# A nanobody against UPF0297 protein KGMB03357_05730

The target is UPF0297 protein KGMB03357_05730.

Target sequence: MANLHETQYFGRLEKEPENEAKRILMAVSNALREKGYNPVNQIVGYILSGDPTYITSYQNARVLIRKLERDELLEELVKDYLDRNE

Starting nanobody, numbered sequentially along the chain: QVQLQESGGGLVQPGGSLRLSCAASGFTISDYNMGWFRQAPGKEREFVAASLSSEGSTNYADSVKGRFTISTDNAKNTVYLQMNSLNSGDTAVYYCAAVSIHKPIDDGSDNIDYWGQGTQVTVSS

Predicted starting complex, target first:
């Protein structure tokens, strides 16, 4: 029973389609923090430049961020901000 | 008009210590990720250490962890590399490097915005 529950919980957290942008952003942010960077600076640099080399290659973060279009990334951020501050 | 000027290199015995300095002009080091790279004869330029200005954090290549310490003096606009327990594998030209705080500095030498001229460190018995 515990193993099945843990498996479903793990699978849901990993691949929920409606939260793909959030999942990728959190994974990228964690990789950046582990290397000592401020995730805000690096993600903002990527959004403004369009250059994925602004994101660390550590833990495949650069590959992950390329899976999102920049407008999808911005949309998630704007939605979250508006939802939290309405 | 941007310039990075390294100093402090020289000849040192194995087990010895040396402190490198990198004076920056034309920009303020607190707006940049600052670091050190090195290049041994016949080898590619490799990352050594970084001072990441936004978080005030540092990171190091595995080969120098525990022996080298990067630091900054914002009032002097200068970055330092304290090198302890030197061995022959540390013989190289050491380069100061800078990138915008928006860029990683430890992802290889191709992504660097500014380089110094280099200072030679030679470890010999």
């Amino acid at each position: 029973m515990a193993n099945l529950h843990e498996t479903q919980y793990f699978g849901r957290l990993e691949k929920e389609p409606e939260n793909e942008a959030k999942r990728i952003l959190m994974a990228v942010s964690n990789a950046l923090r582990e290397k000592g960077y401020n995730p805000v600076n690096q993600i903002v640099g990527y959004i403004l430049s369009g250059d994925p080399t602004y994101i660390t290659s550590y833990q495949n973060a650069r590959v992950l961020i390329r899976k999102l279009e920049r407008d999808e990334l911005l949309e998630e951020l704007v939605k979250d901000y508006l939802d939290r501050n309405e | 008009q941007v310039q990075l000027q390294e100093s402090g290199g020289g000849l040192v015995q194995p087990g010895g210590s040396l402190r490198l300095s990198c004076a920056a002009s034309g920009f303020t080091i607190s707006d940049y990720n600052m670091g050190w790279f090195r290049q041994a004869p016949g080898k590619e330029r490799e990352f050594v250490a970084a001072s990441l200005s936004s978080e005030g954090s540092t990171n190091y290549a595995d080969s120098v962890k525990g022996r080298f310490t990067i630091s900054t003096d914002n009032a002097k606009n200068t970055v330092y590399l304290q090198m302890n327990s030197l061995n022959s594998g540390d013989t190289a030209v050491y380069y100061c490097a800078a990138v915008s705080i928006h860029k990683p500095i430890d992802d290889g030498s191709d992504n660097i915005d500014y380089w110094g001229q280099g200072t030679q460190v030679t470890v010999s018995s």

All structures and effects on binding described here are computed estimates, and none has been tested by experiment.

## The CDR2 and CDR3 loops

For binding to the target, the combination of Glu55Arg, Ile101Thr and Lys103Tyr is predicted to be strongly detrimental. In the starting nanobody, Glu55 of CDR2 rests against target Asn38. In CDR3, Ile101 and Lys103 hydrogen-bond through their backbones to target Gln42, and Lys103 also lies against target Tyr54. The variant cannot be placed reliably on the target, so the responsible change is unknown. The starting design remains the parent sequence.

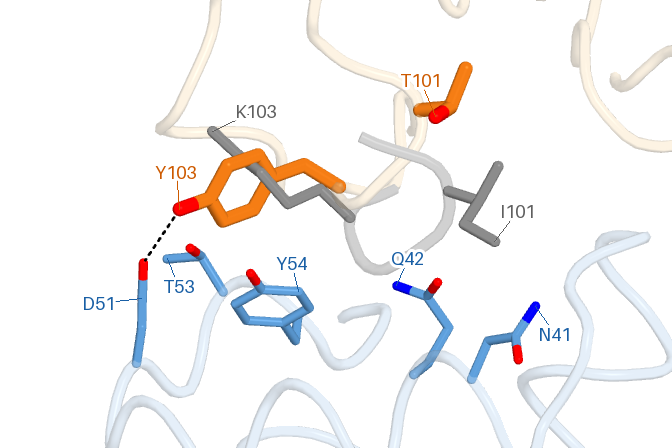
Lys103Tyr and Ile101Thr near target Gln42, Thr53 and Tyr54, with old side chains gray, new ones orange and target residues blue. These views use one predicted model apiece and draw its polar contacts as dashes; only those that persist from model to model count as bonds in the text.

Our model suggests that Glu55Tyr, Pro104Val and Gly108Ala together enhance recognition of the target. Tyr55 keeps the contact with target Asn38, adds packing against target Tyr37 and hydrogen-bonds to target Gln42. Pro104 touched target Tyr37 and Tyr54; valine also reaches target Ile55 and Thr56 and forms a backbone hydrogen bond with target Thr53. Unlike proline, valine has an amide hydrogen to donate, which may explain that bond. Ala108 only grazes target Ser57 and Arg62. All three changes enter the parent sequence.

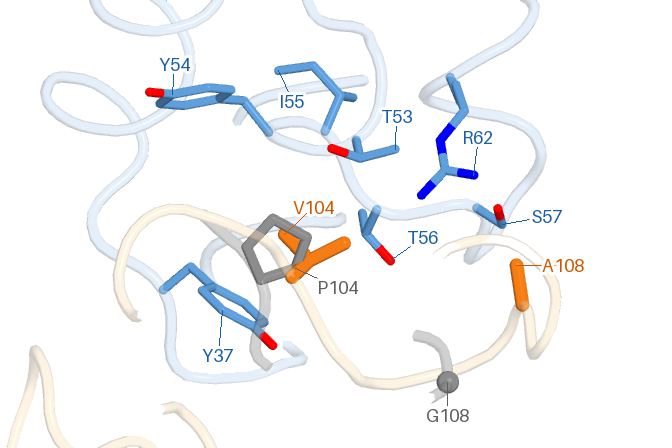
Pro104Val and Gly108Ala with target Tyr37, Thr53 to Ser57 and Arg62.

In terms of predicted binding, the variant with Leu52Ile, Ser57Thr and Lys103Leu is an improvement over the parent sequence. Ile52 meets target Gly36 and Tyr37 as leucine did. Thr57 preserves the hydrogen bond to the backbone of target Gly36 and now packs there too, plausibly through its extra methyl group. Where Lys103 had come to lie on target Thr53, leucine offers a nonpolar surface to the ring of target Tyr54, which Val104 no longer touches. The three changes are carried forward together.

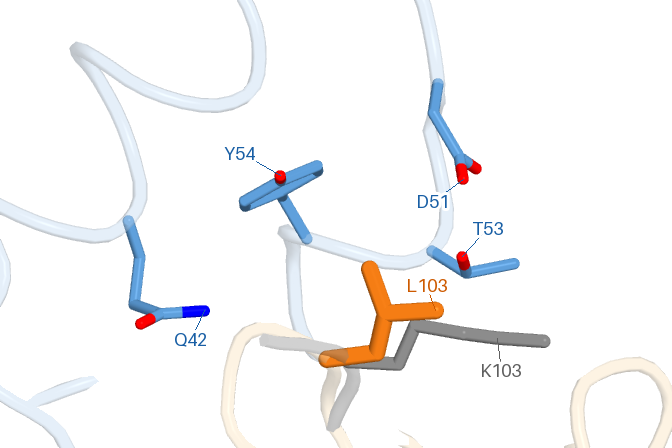
Lys103Leu with target Gln42, Asp51, Thr53 and Tyr54.

Introduced into the parent sequence, Thr57Tyr and Asn111Tyr produce a large predicted loss in binding. Tyr57 lies against target Lys35 and Gly36 but gives up the hydrogen bond to the Gly36 backbone, probably because its hydroxyl sits too far out. In CDR3, Tyr111 retains asparagine's contact with target Thr53 and extends to target Arg62. The added packing apparently does not compensate, and neither change is kept.

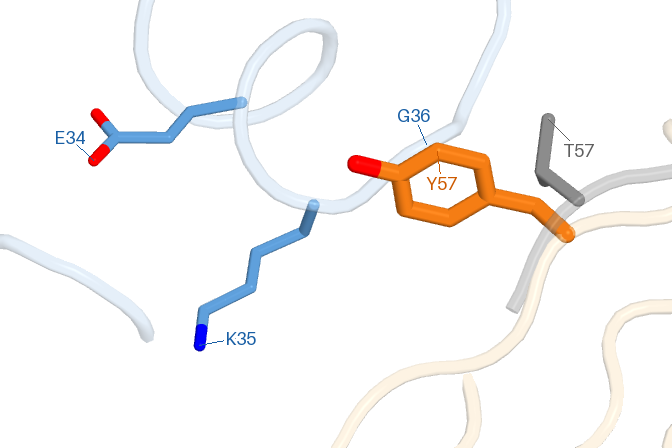
Thr57Tyr beside target Glu34, Lys35 and Gly36.

Next to the parent sequence, the variant with Tyr55Asn, Val104Leu and Asp106Ser is expected to bind far worse. It yields no dependable model of the complex. The changes remove the ring lying on target Tyr37 and Asn38, lengthen the side chain beside target Ile55 and Thr56, and replace the carboxylate that hydrogen-bonds to target Thr56 and Ser57. Any of these could matter, and all are discarded.

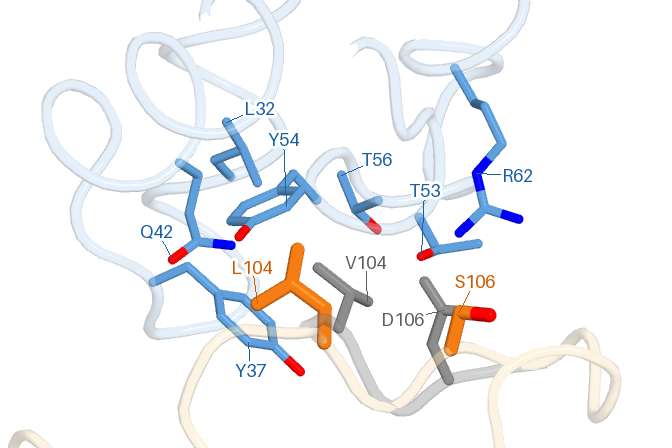
Val104Leu and Asp106Ser, laid onto the parent's pose, near target Tyr37, Thr53, Thr56 and Arg62.

For binding to the target, the combination of Tyr55Glu, Ala108Tyr and Asn111Tyr is predicted to be neutral. Glu55 still touches target Tyr37 and Asn38, trading the hydrogen bond to target Gln42 for one to the Asn38 backbone. Tyr108 settles on target Ser57 and Tyr58, and Tyr111 stays on target Thr53. Elsewhere, new salt bridges to target Lys35 and Arg62 may offset lost hydrogen bonds. The parent sequence stands. Since Tyr111 is tolerated here, Thr57Tyr is the likelier cause of the earlier loss.

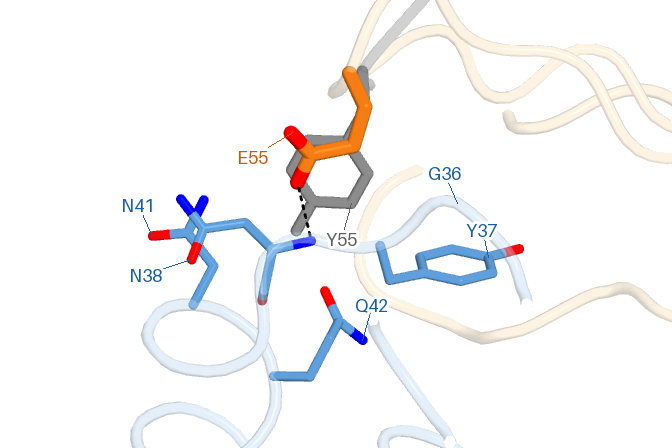
Tyr55Glu with target Gly36, Tyr37, Asn38, Asn41 and Gln42.

## CDR3 and the target surface from Thr53 to Arg62

Our model suggests that Ser54Ala and Val104Thr together enhance recognition of the target. Binder position 54 makes no lasting contact before or after. Threonine matches valine in shape, preserving the packing on target Tyr37, Ile55 and Thr56 and the backbone bond with target Thr53. It also adds hydrogen bonds to target Arg62 and to the backbone of target Thr53 and Ile55. Its hydroxyl is therefore the likely source of the gain, although the change is not tested alone. Both changes join the parent sequence.

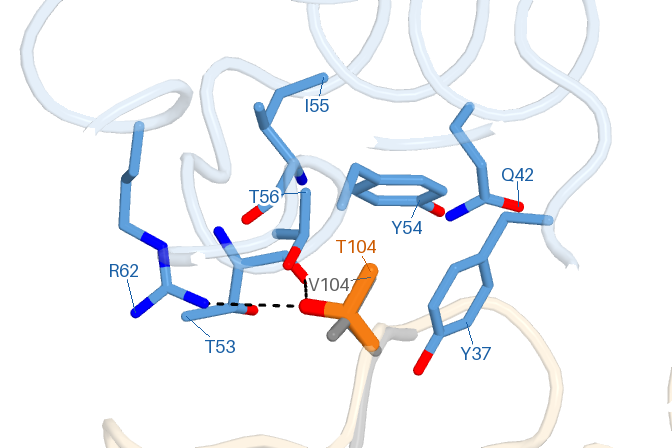
Val104Thr among target Tyr37, Thr53, Ile55, Thr56 and Arg62.

In terms of predicted binding, the pairing of Leu103Val and Ala108Lys is a step backward from the parent sequence. Leu103 spans target Thr53 and Tyr54, whereas the shorter valine reaches only Thr53. Lys108, like alanine, merely brushes target Ser57 and Arg62, though it brings a positive charge near the arginine. Either the lost packing or that charge could be responsible, and neither change is retained.

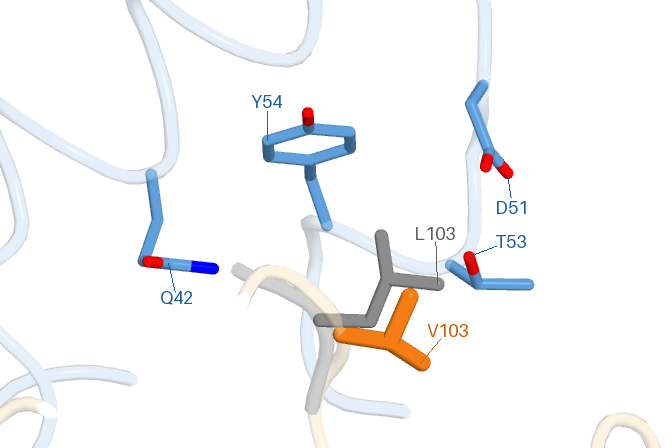
Leu103Val near target Thr53 and Tyr54.

Introduced into the parent sequence, Leu103Glu, Thr104Pro and Asp107Glu produce a large predicted loss in binding. Glu103 loses touch with target Tyr54. Pro104 packs broadly but forms none of threonine's hydrogen bonds, and binder Asp106 loses its salt bridge to target Arg62. Glu107 gains a salt bridge to target Lys35 and packing on target Tyr58, where aspartate only skimmed target Ser57. These gains seem a poor exchange for the polar network around position 104, and the variant is dropped.

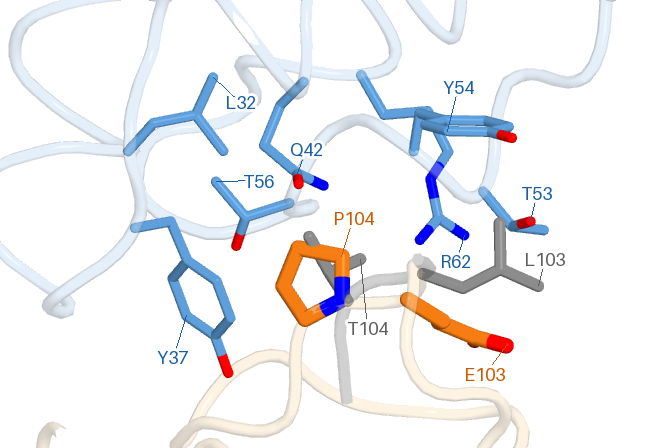
Thr104Pro and Leu103Glu with target Tyr37, Thr53, Tyr54, Thr56 and Arg62.

## The target surface from Lys35 to Gln42

Next to the parent sequence, the variant with Thr57Ile, His102Leu and Ile105Glu is expected to bind far worse. No reliable binding mode emerges. Isoleucine lacks the hydroxyl with which Thr57 can bond to the backbone of target Gly36. In the parent, His102 lies on target Tyr54 and bonds through its backbone to target Gln42, while the Ile105 backbone bonds to target Tyr37. New side chains might disturb these backbone bonds indirectly, but the cause is unresolved. None of the changes is kept.

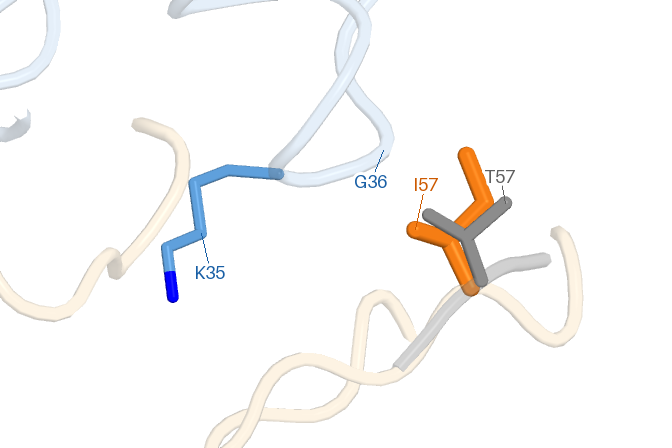
Thr57Ile, laid onto the parent's pose, beside target Lys35 and Gly36.

For binding to the target, the pairing of Asn59Asp and Ala108Ser is predicted to be neutral. In CDR2, Asp59 stays against target Lys35 but exchanges asparagine's hydrogen bond to that residue's backbone for a salt bridge. Ser108 turns a glancing contact with target Arg62 into a hydrogen bond. Such interactions may gain little when water competes for the same groups. The parent sequence is unchanged.

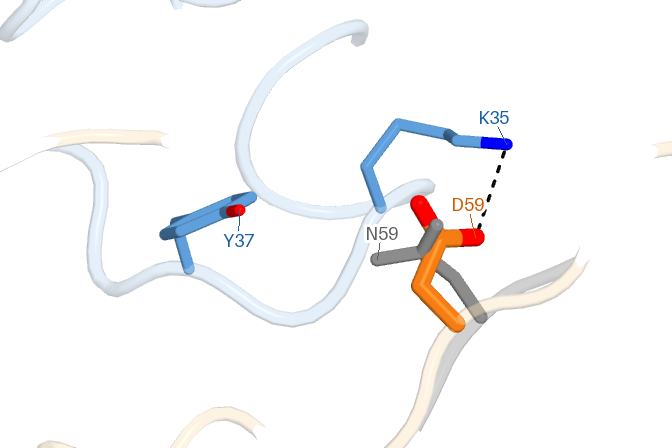
Asn59Asp near target Lys35 and Tyr37.

Our model suggests that Tyr55Thr, Asn59Asp and Thr104Asp together severely hinder recognition of the target. Thr55 contacts target Gly36 in place of Tyr37, Asn38 and Gln42, and Asp59 again pairs with target Lys35. Asp104 forms salt bridges to target Lys35 and Arg62 but loses threonine's packing on target Ile55 and its side-chain bonds to the target backbone. Binder Thr57 and Asp106 also lose hydrogen bonds. Because Asp59 was tolerated before, suspicion falls on the other two changes. The variant is set aside.

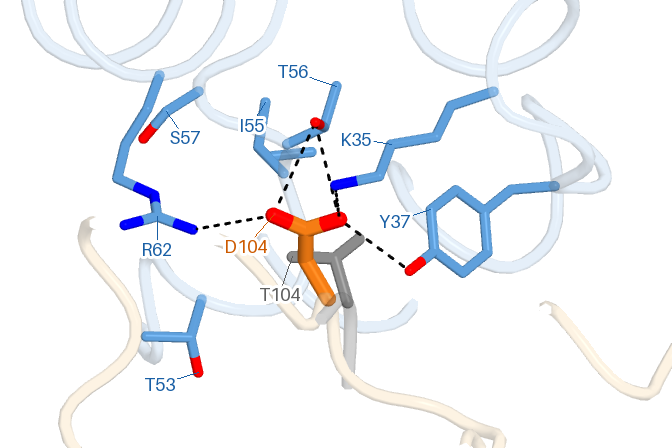
Thr104Asp among target Lys35, Tyr37, Thr53, Thr56 and Arg62.

In terms of predicted binding, the pairing of Tyr55Arg and Asp107Phe is a large step backward from the parent sequence. Arginine replaces the ring that rests on target Tyr37 and Asn38, and phenylalanine replaces an aspartate that scarcely meets target Ser57. As with the earlier Arg55 variant, no trustworthy complex is obtained. This casts doubt on arginine here, although it never appears alone. Neither change is adopted.

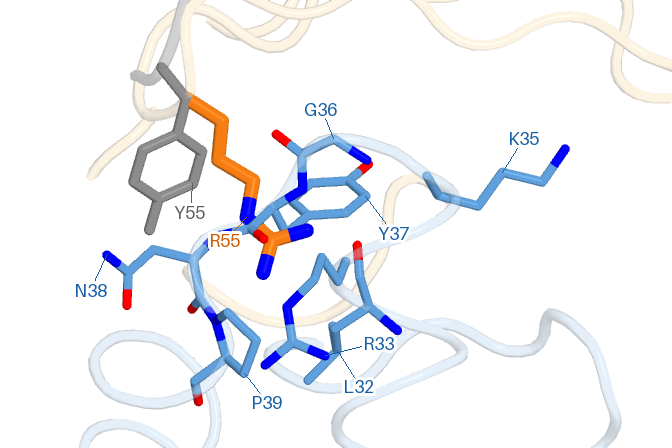
Tyr55Arg, laid onto the parent's pose, near target Lys35 to Pro39.

## Contacts around target Tyr37, Tyr54 and Thr56

Introduced into the parent sequence, Leu103Phe, Asp106Glu and Ala108Ser produce a large predicted loss in binding. Phe103 covers target Thr53 and Tyr54 as leucine does, and Ser108 makes no lasting contact. Glu106 keeps the hydrogen bonds to target Thr56 and Ser57 but loses the salt bridge to target Arg62, perhaps because the longer side chain misplaces the charge. In CDR2, the hydrogen bonds from Tyr55 to target Gln42 and from Thr57 to target Gly36 also disappear. The parent sequence is retained.

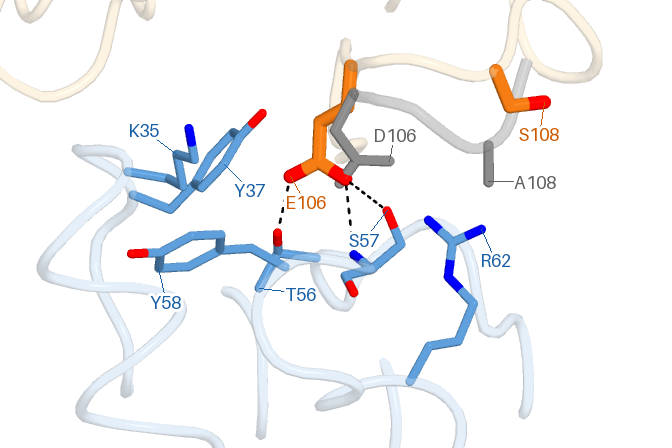
Asp106Glu and Ala108Ser near target Thr56, Ser57 and Arg62.

Next to the parent sequence, the variant with Ile52Thr, Tyr55Asp and Leu103Ile is expected to bind far worse. Thr52 still touches target Tyr37, and Ile103 still spans target Thr53 and Tyr54. Asp55, however, holds none of tyrosine's contacts, and binder Thr57 loses its bond to target Gly36. A side chain too short to reach the target from position 55 is the most plausible explanation. These changes are not kept.

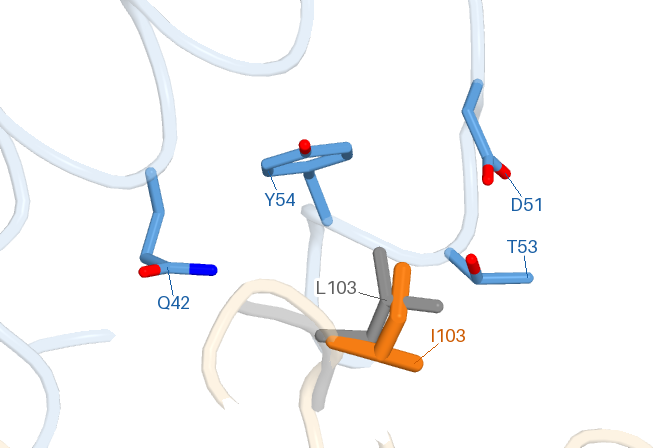
Leu103Ile near target Thr53 and Tyr54.

For binding to the target, the combination of Thr104His, Asp106Leu and Asn111Ser is predicted to be strongly detrimental. The variant has no convincing placement on the target. Histidine may be too bulky for threonine's site beside target Ile55 and Thr56, and leucine cannot reproduce aspartate's bonds to target Thr56, Ser57 and Arg62. Serine shortens a side chain that rests on target Thr53. Their separate effects are unknown, and the parent sequence stands.

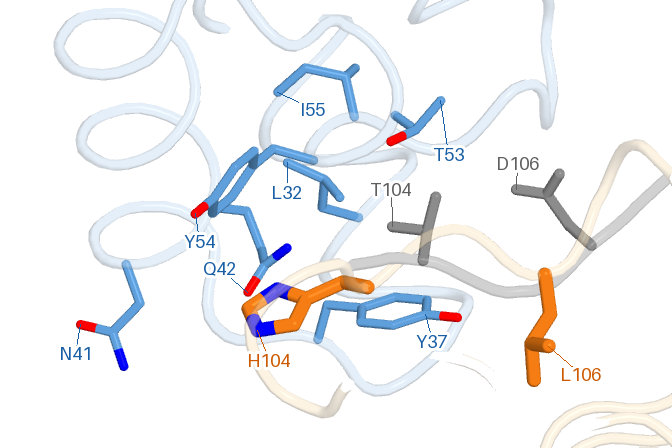
Thr104His and Asp106Leu, laid onto the parent's pose, near target Tyr37, Thr53, Tyr54 and Ile55.

## The interface as a whole

The best design carries Leu52Ile, Ser54Ala, Glu55Tyr, Ser57Thr, Lys103Leu, Pro104Thr and Gly108Ala. Its interface is modeled with confidence, and it is predicted to bind far better than the starting nanobody.

Final sequence: QVQLQESGGGLVQPGGSLRLSCAASGFTISDYNMGWFRQAPGKEREFVAASISAYGTTNYADSVKGRFTISTDNAKNTVYLQMNSLNSGDTAVYYCAAVSIHLTIDDASDNIDYWGQGTQVTVSS

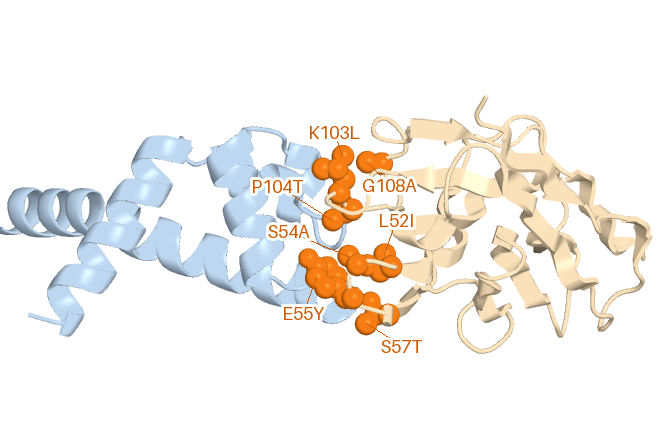
The final complex, with the target pale blue, the binder pale orange and side chains that differ from the start as orange spheres.

In CDR3, the predictions favor a compact, branched side chain at position 104, especially threonine, which packs on target Tyr37, Ile55 and Thr56 while hydrogen-bonding to the target backbone and Arg62. They also favor leucine at 103 against target Thr53 and Tyr54, and aspartate at 106 for target Thr56, Ser57 and Arg62. His102 and Ile105 contribute backbone bonds to target Gln42 and Tyr37.

In CDR2, they favor a side chain at 55 long enough to reach target Tyr37 and Asn38, with tyrosine in the best design and glutamate tolerated. Position 57 suits a small hydroxyl-bearing residue directed at the backbone of target Gly36, while Ile52 and Asn59 cover target Tyr37 and Lys35.

Because the changes come in groups, the cautions are inferences. The predictions weigh against arginine or short polar residues at 55, losing the small hydroxyl-bearing side chain at 57, bulk or charge at 104, and replacing Asp106. Extra salt bridges to target Lys35 bring no net predicted gain in these variants, so close packing and hydrogen bonds to the target backbone appear to be the better guide.